An antibody Fv against cyanobacterial Mini-ribonuclease 3

A phenylalanine on a helix of Mini-ribonuclease 3, from Cyanophyceae, marks the site this antibody Fv faces. Every structure and every verdict on binding here is computed, not measured.

Target: MTLSDTQLRSLSPLALAYIGDAVYELFVRSCYLVPPQRVQAYHRQVVSQVRAEQQAHYLELLRPHLTQAEEEITRRGRNAAPKRRQRAQPADYQQATALEALMGYLYLTDSQRLVEVLSYLPLNEEAP

Starting design: VH: EVQLQESGPSLVKPSQTLSLTCSVTGDSNKKSLRSWIRKFPGNKLEYMGYIFPPILTNYHPSLKSRISITRDTSKNQYYLQLNSVTTEDTATYYCASNALAVWGAGTTVTVSS VL: DIVLTQSPATLSVTPGDSVSLSCRASQSIKDKVHWYQQKSHESPRLLIKYTTTLMSGIPSRFSGSGSGTDFTLSINSVETEDFGMYFCQQSSSSPQTFGGGTKLEIK

Folding the sequences together gives this model.
Amino acid sequence: MTLSDTQLRSLSPLALAYIGDAVYELFVRSCYLVPPQRVQAYHRQVVSQVRAEQQAHYLELLRPHLTQAEEEITRRGRNAAPKRRQRAQPADYQQATALEALMGYLYLTDSQRLVEVLSYLPLNEEAP
Amino acid sequence: EVQLQESGPSLVKPSQTLSLTCSVTGDSNKKSLRSWIRKFPGNKLEYMGYIFPPILTNYHPSLKSRISITRDTSKNQYYLQLNSVTTEDTATYYCASNALAVWGAGTTVTVSS
Amino acid sequence: DIVLTQSPATLSVTPGDSVSLSCRASQSIKDKVHWYQQKSHESPRLLIKYTTTLMSGIPSRFSGSGSGTDFTLSINSVETEDFGMYFCQQSSSSPQTFGGGTKLEIK
């Protein structure tokens, strides 16, 4: 999917994170789909990769690989998270929102770069 | 250190299928992005395609009808199959990983009668 | 397909010279250009990603610049191990494509 520059600029960081959540989840589920396993085991592997603390860790692993534009998107996603002083929020949710905004942004603008960025994530290192 | 090594025939007859194997060592991410690139006589490079995540593929449009890239994660190997070859497929074939940051040594394949 | 045109085709220099290698795209590729070195009988080696990002282990005498359609790989004070082929590659549009290369050779 390719949006015009005007359409892209009209999307909020939270909208990017919302679609990016789905993009990231689909990727994780694809990684554990084969070989077939019982659905409970499959679910546990996916949950371990989509929880906020894991996403925060993955964003830090990605930072050396990100372009300036991609860093800007992560910063916008982080800043869009609820303010800490009004409500206690884990820093991990802010970073997870940043990762998801990045995934949404790449999904909409550069699918080849999305694949490259996802390829840096060490999902197989989370095995038993 | 991630290392890649191509193996397969050095000579293939026209109309046959070219089959190559890339063996990967030193990479704990067995579902990582894996690519095939070829270099023609005259120093022309062509990105043939990739497999990522484990079963999603992307192929150069000119090759799509005759190329297949597959993997076997239990062996940490991935494969190139190119059907119906002609002399124009004569090239050095490279496997690569990590978005082309790591390359194999390359294997030269000649397509000739 | 996006065509990448590299110039010059051949560049003959003496060790110690500083050089610039050009890569021009047939349409905008933003900053999605990557540079590779290939020496005789070796596989390609990634030098620079995304126009300017120097890969780990690559000497600081290598640098990249440009945007849009015009990109440059610069080598400050060429060393004897730098002679060989240099390729640019774009990842902005499918299919990904390479330039035709510049041969850097000793004068």

Binder residues carry H: for the heavy chain or L: for the light, and target residues have no prefix. Numbering is sequential along each chain. Each mutant is built on the reference, the best design so far, initially the starting design.

H:Pro54 in CDR-H2 rests on Cys31, while H:Asn58 has no steady contact. What do H:P54V and H:N58D do to the interaction?

Prediction: They loosen it. The valine lies against Val34 instead of Cys31, the aspartate only grazes Gln112, and H:Lys31 leaves Asn124. H:Ile55 gains Ser30, but the branched valine may seat the loop less well. The starting design stays.

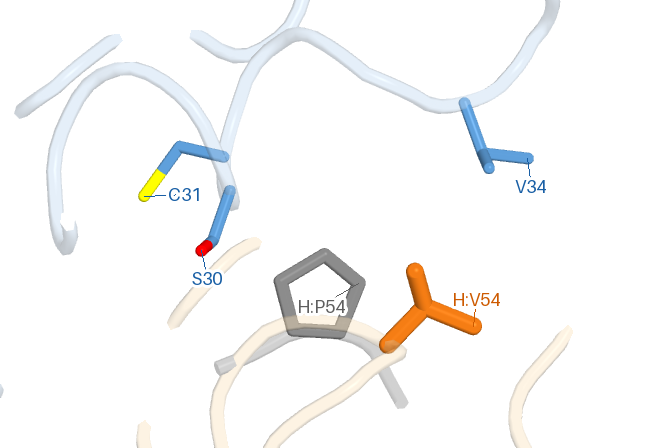
H:P54V near Ser30, Cys31 and Val34, with the old side chain gray, the new one orange and target residues blue. Dashes in these pictures mark polar contacts in a single prediction; some don't hold up in repeat predictions, and the text doesn't count them.

H:Ser28 in CDR-H1 hydrogen-bonds to Glu125. In CDR-L3, L:Ser91 brushes Asp110 and Gln112, and L:Ser92 has no regular partner. Which binds more strongly, the reference or a mutant with H:S28Y, L:S91Y and L:S92R?

Prediction: The reference. L:Tyr91 hydrogen-bonds to Asp110 and meets Gln112, and L:Arg92 skims Thr2, but the Glu125 bond goes and H:Tyr50 comes off Val115. The new contacts apparently fail to repay those losses.

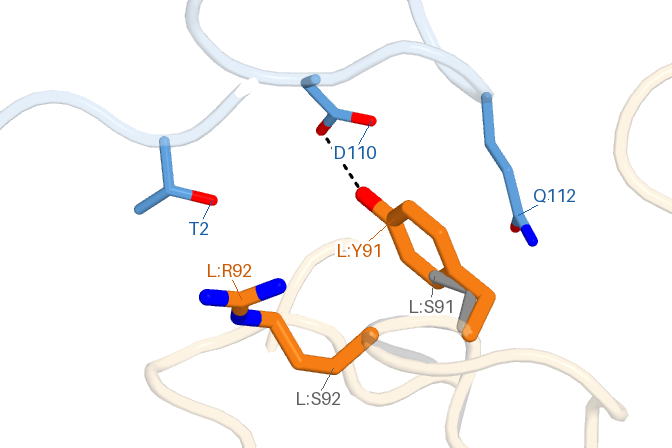
L:S91Y and L:S92R near Thr2, Asp110 and Gln112, with the old binder laid onto the new pose.

H:Phe52 in CDR-H2 sits among Phe27, Val115, Leu118 and Ser119. H:Leu33 touches Ser119, and L:Ser91 brushes Asp110 and Gln112. Are H:L33N, H:F52T and L:S91L favourable for binding?

Prediction: Strongly unfavourable, with no reliable model of the complex. Smaller polar side chains probably suit this largely hydrophobic patch poorly, though no single replacement can be blamed.

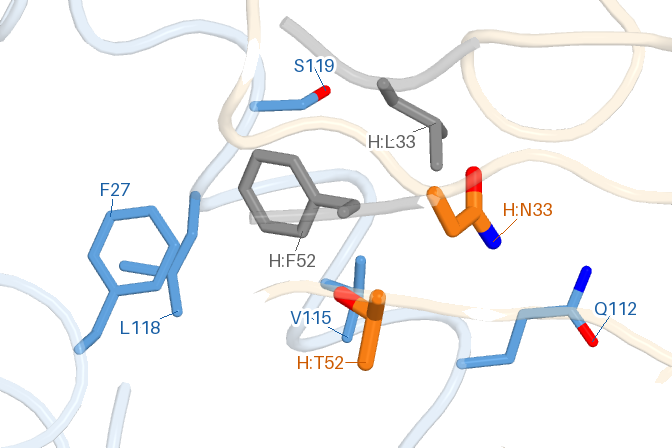
H:F52T and H:L33N with Phe27, Gln112, Val115, Leu118 and Ser119.

L:Tyr50 in CDR-L2 lies against Thr67, Arg113 and Glu116 and hydrogen-bonds to the glutamate, while L:Asp31 makes no lasting contact. Do L:D31S and L:Y50D reduce affinity?

Prediction: Yes, it seems to fall. Neither new residue engages the target, and L:Lys32 ends up near the like charge of Arg113. Aspartate lacks tyrosine's reach and would plausibly be repelled by Glu116.

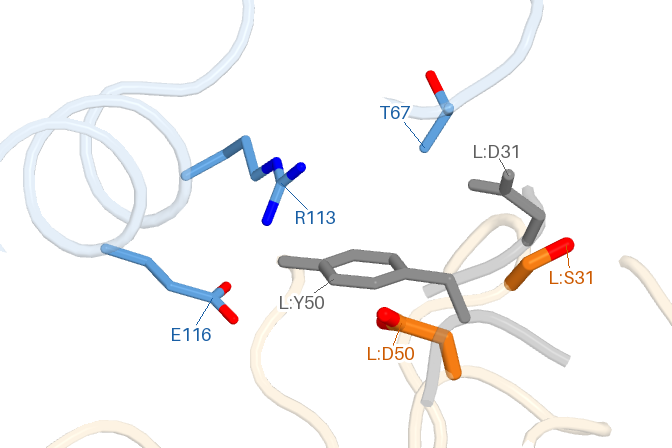
L:Y50D and L:D31S with Thr67, Arg113 and Glu116.

H:Leu33 touches Ser119, H:Phe52 covers the patch around Phe27, and L:Tyr50 bonds to Glu116. How would a mutant with H:L33I, H:F52V and L:Y50F fare?

Prediction: Likely far worse than the reference, and its placement on the target is uncertain. Valine may be too short for the patch, and phenylalanine lacks the hydroxyl to offer Glu116.

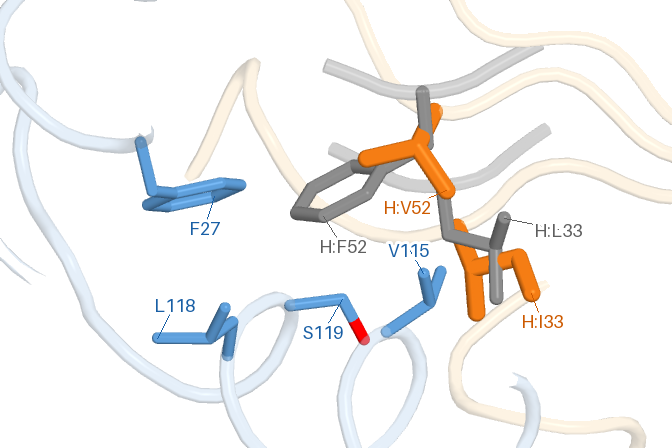
H:F52V and H:L33I with Phe27, Val115, Leu118 and Ser119.

H:Ser28 bonds to Glu125, and H:Tyr50 in CDR-H2 leans on Val115. What do H:S28T and H:Y50W do to the interaction?

Prediction: They loosen it greatly, leaving no trustworthy pose. Tryptophan's larger ring system may not fit beside Val115, though the threonine could contribute.

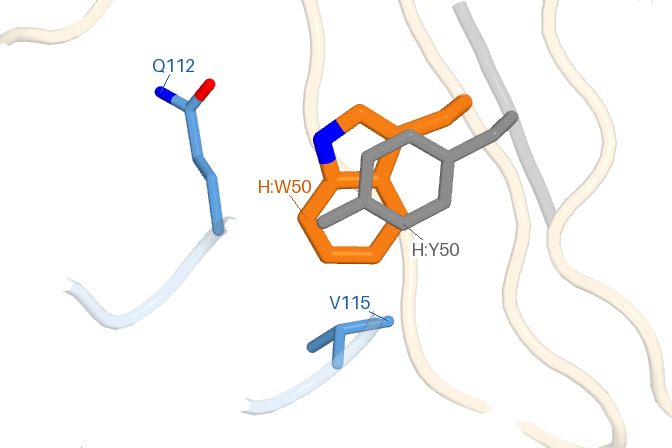
H:Y50W with Gln112 and Val115.

With H:Phe52 on the Phe27 patch and L:Tyr50 bonded to Glu116, how does the reference rank against a mutant with H:F52L and L:Y50H?

Prediction: The reference binds much more strongly. The mutant finds no convincing position, so contacts offer no explanation. Altering both the hydrophobic and the polar anchor may be too much.

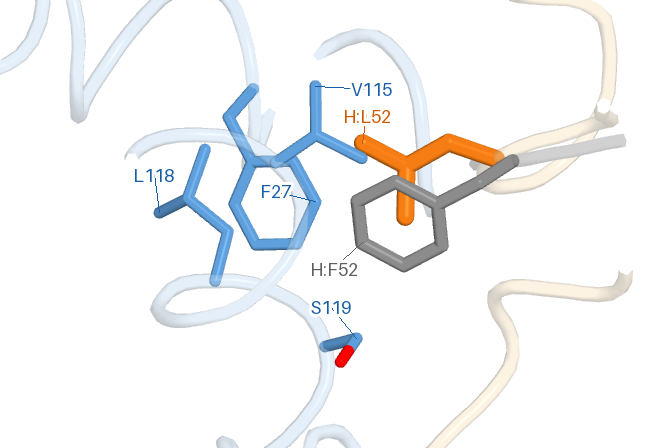
H:F52L with Phe27, Val115, Leu118 and Ser119.

L:Lys32 in CDR-L1 forms a salt bridge with Asp110, near the light contacts of L:Ser91, while H:Phe52 occupies the Phe27 patch. Are H:F52M, L:K32R and L:S91F favourable?

Prediction: Very unfavourable, without a dependable bound structure. Arginine keeps the charge and methionine the hydrophobicity, so shape or crowding may be responsible.

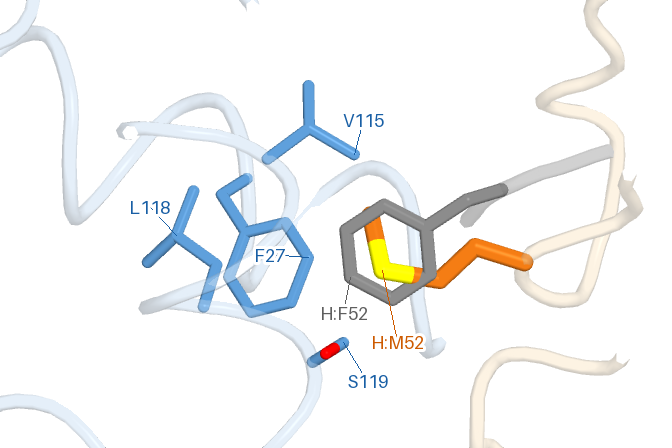
H:F52M with Phe27, Val115, Leu118 and Ser119.

H:Ser28 bonds to Glu125, H:Lys30 grazes Asn124, and L:Ser92 is unengaged. Do H:S28L, H:K30L and L:S92T reduce affinity?

Prediction: Yes, it appears to drop. The new side chains only skim Glu125, Asn124 and Gln112, respectively. Leucine cannot supply the serine's hydrogen bond and probably gains little at this polar edge.

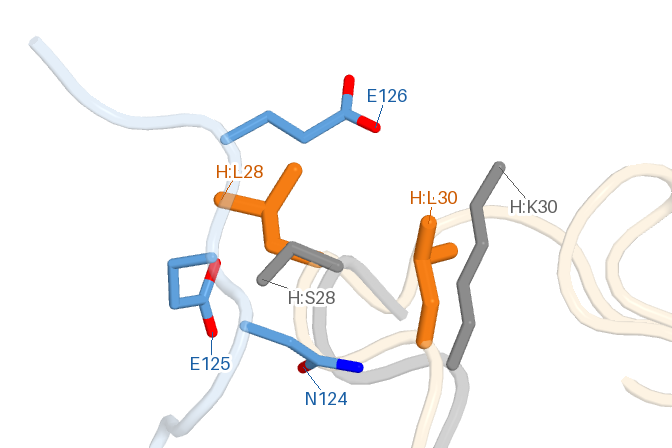
H:S28L and H:K30L with Asn124, Glu125 and Glu126.

Were H:S28T to replace the serine bonded to Glu125, and H:F52L the ring on the Phe27 patch, how would the binder fare?

Prediction: Likely worse than the reference, which remains the starting design. The threonine hardly reaches Glu125, and the leucine keeps Phe27, Val115 and Ser119 but misses Leu118. H:Lys31 loses its bond to the Cys31 backbone and L:Lys49 its salt bridge with Glu116, suggesting a shift across the interface.

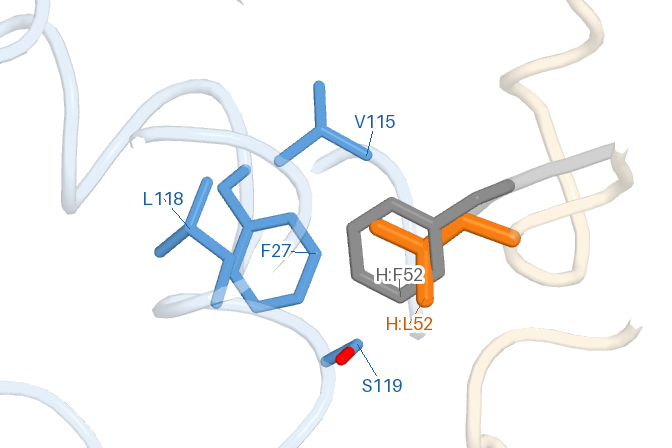
H:F52L with Phe27, Val115, Leu118 and Ser119.

H:Lys31 in CDR-H1 bonds to the Cys31 backbone and touches Asn124, H:Ser32 brushes Ser119, and H:Pro54 rests on Cys31. What do H:K31F, H:S32G and H:P54A do to the interaction?

Prediction: They tighten it. The phenylalanine settles against Cys31, Tyr32 and Leu123, the alanine keeps Cys31, and the glycine makes no steady contact. Burying this nonpolar surface plausibly outweighs the lost hydrogen bond, though the credit cannot be divided. This mutant becomes the reference.

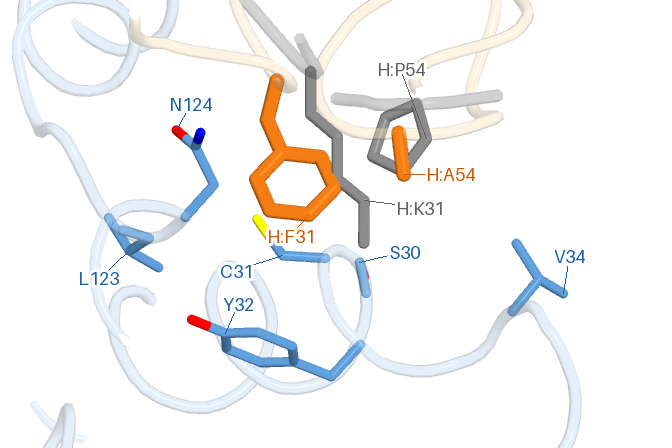
H:K31F and H:P54A with Ser30, Cys31, Tyr32, Val34, Leu123 and Asn124.

H:Phe52 still covers its patch, H:Ile55 touches Val34, and H:Leu56 grazes Ser30. Which binds more strongly, the reference or a mutant with H:F52L, H:I55V and H:L56I?

Prediction: The reference, by a wide margin. H:Leu52 retains only Val115, H:Val55 loses contact, and H:Ile56 still just grazes Ser30. H:Phe31 leaves Tyr32, H:Pro53 leaves Ser30 and H:Ala54 leaves Cys31, as though the loops had lifted away.

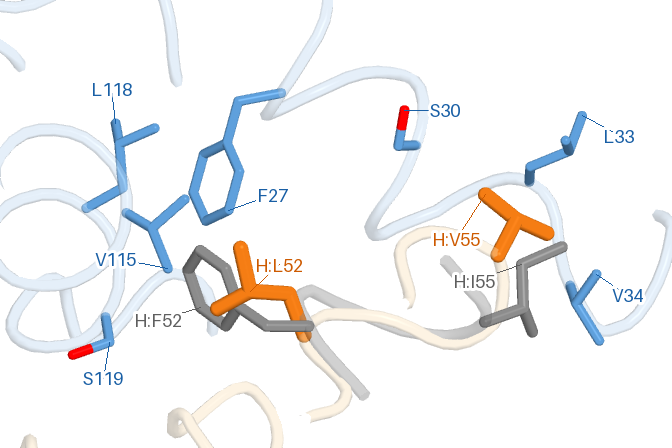
H:F52L and H:I55V with Phe27, Ser30, Leu33, Val34, Val115, Leu118 and Ser119.

Next to H:Phe52 and its patch, H:Pro53 presses on Phe27, Ser30 and Cys31. Are H:F52L and H:P53G favourable?

Prediction: Strongly favourable. Here the leucine reaches Phe27, Val115, Leu118 and Ser119, while the glycine only brushes Phe27 and Cys31. H:Ile55 moves from Val34 to Ser30 and H:Leu56 closes on Phe27 and Ser30, although L:Lys49 loses its salt bridge with Glu116. Every earlier H:F52L mutant kept the proline and fared worse, so glycine may give the loop the room and flexibility to seat the leucine. Both replacements enter the reference.

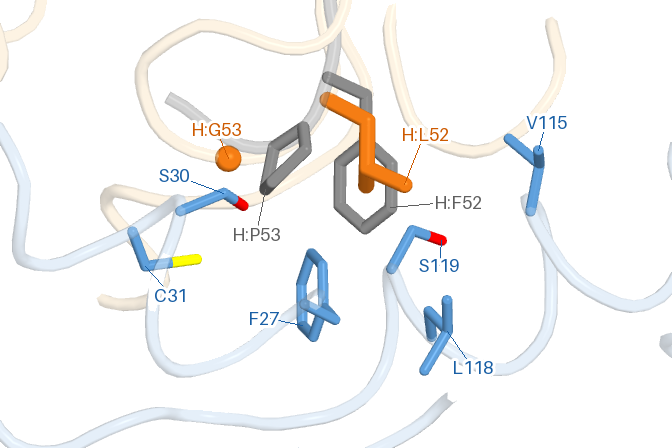
H:F52L and H:P53G with Phe27, Ser30, Cys31, Val115, Leu118 and Ser119.

H:Ile55 now lies on Ser30, and H:Leu56 on Phe27 and Ser30. Do H:I55V and H:L56I reduce affinity?

Prediction: No, it seems steady. Both keep the same partners, suggesting that similar aliphatic side chains are interchangeable here in this version of the loop. The reference is unchanged.

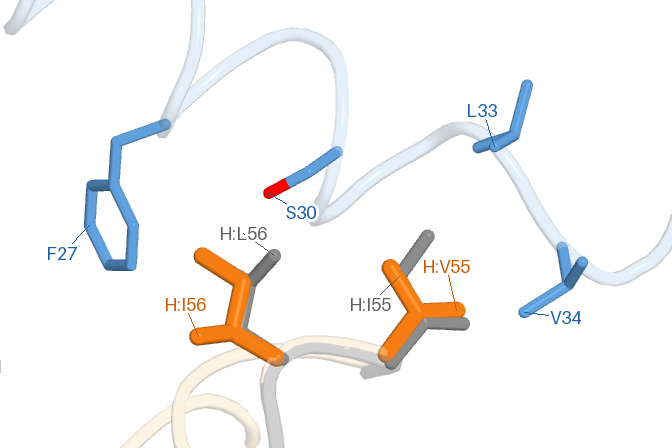
H:L56I and H:I55V with Phe27, Ser30, Leu33 and Val34.

H:Gly53 brushes Phe27 and Cys31, H:Ile55 rests on Ser30, and L:Ser91 skims Gln112. How would a mutant with H:G53S, H:I55L and L:S91G fare?

Prediction: Likely worse than the reference. H:Ser53 bonds to Ser30 and touches Cys31, H:Leu55 adds Leu33, and L:Gly91 still skims Gln112. However, H:Ala54 loses Cys31 and H:Leu56 loses Ser30. Even a small side chain at H:53 may displace its neighbours.

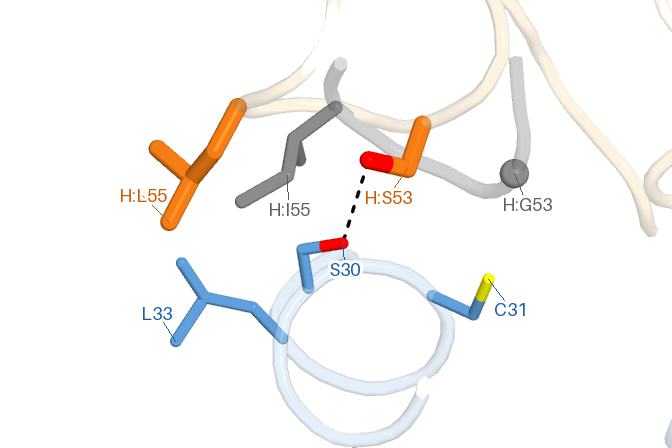
H:I55L and H:G53S near Ser30, Cys31 and Leu33, with the old binder laid onto the new pose.

H:Asn29 bonds to the Ser119 backbone, H:Leu52 fills the Phe27 patch, and L:Tyr50 bonds to Glu116. What do H:N29Q, H:L52Y and L:Y50M do to the interaction?

Prediction: They loosen it greatly. H:Tyr52 keeps the patch, adds Cys31 and bonds to the Leu118 backbone, while H:Ile55 returns from Ser30 to Val34. But the glutamine only grazes Ser119 and Tyr120, and the methionine disengages. Losing their hydrogen bonds probably costs more than the tyrosine adds.

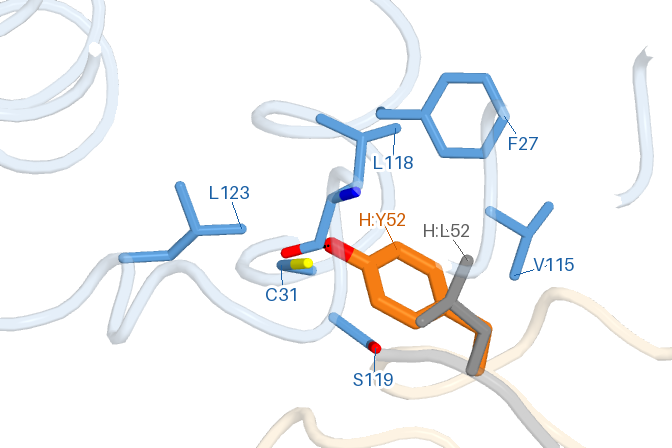
H:L52Y with Phe27, Cys31, Val115, Leu118, Ser119 and Leu123.

The best design overall carries H:K31F, H:S32G, H:F52L, H:P53G and H:P54A. It is predicted to bind far better than the starting design, with a confidently modelled interface.

Final design: VH: EVQLQESGPSLVKPSQTLSLTCSVTGDSNKFGLRSWIRKFPGNKLEYMGYILGAILTNYHPSLKSRISITRDTSKNQYYLQLNSVTTEDTATYYCASNALAVWGAGTTVTVSS VL: DIVLTQSPATLSVTPGDSVSLSCRASQSIKDKVHWYQQKSHESPRLLIKYTTTLMSGIPSRFSGSGSGTDFTLSINSVETEDFGMYFCQQSSSSPQTFGGGTKLEIK

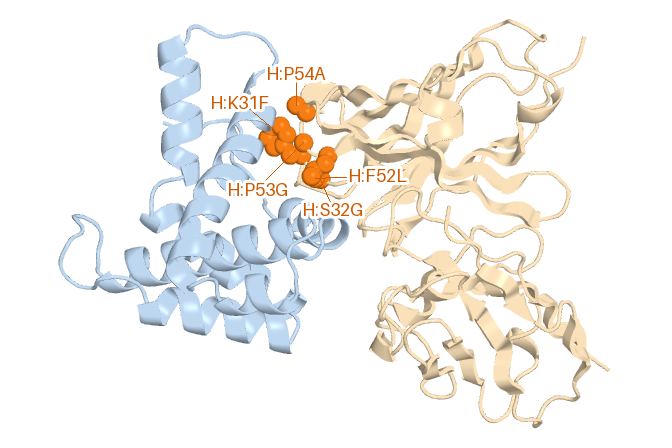
The whole final complex, with the target pale blue, the binder pale orange and side chains that differ from the start as orange spheres.

What does this target want from a binder? The predictions favor hydrophobic cover at the centre: H:Leu52 on Phe27, Val115, Leu118 and Ser119, H:Phe31 on Cys31, Tyr32 and Leu123, and H:Leu33 and H:Tyr50 on Val115. They favor that leucine only alongside H:Gly53, followed by a small H:Ala54 on Cys31 and aliphatic residues at H:55 and H:56 against Ser30 and Phe27. Around the edge, they favor keeping H:Asn29 for the Ser119 backbone, L:Lys32 for Asp110 and L:Tyr50 for Glu116.

Most replacements came in groups, so the warnings are tentative. The predictions weigh against short or polar residues at H:52, tryptophan at H:50, bulk at L:91, and replacing H:Ser28 or L:Tyr50. They also discourage adding a hydrogen bond at the expense of the packing around it.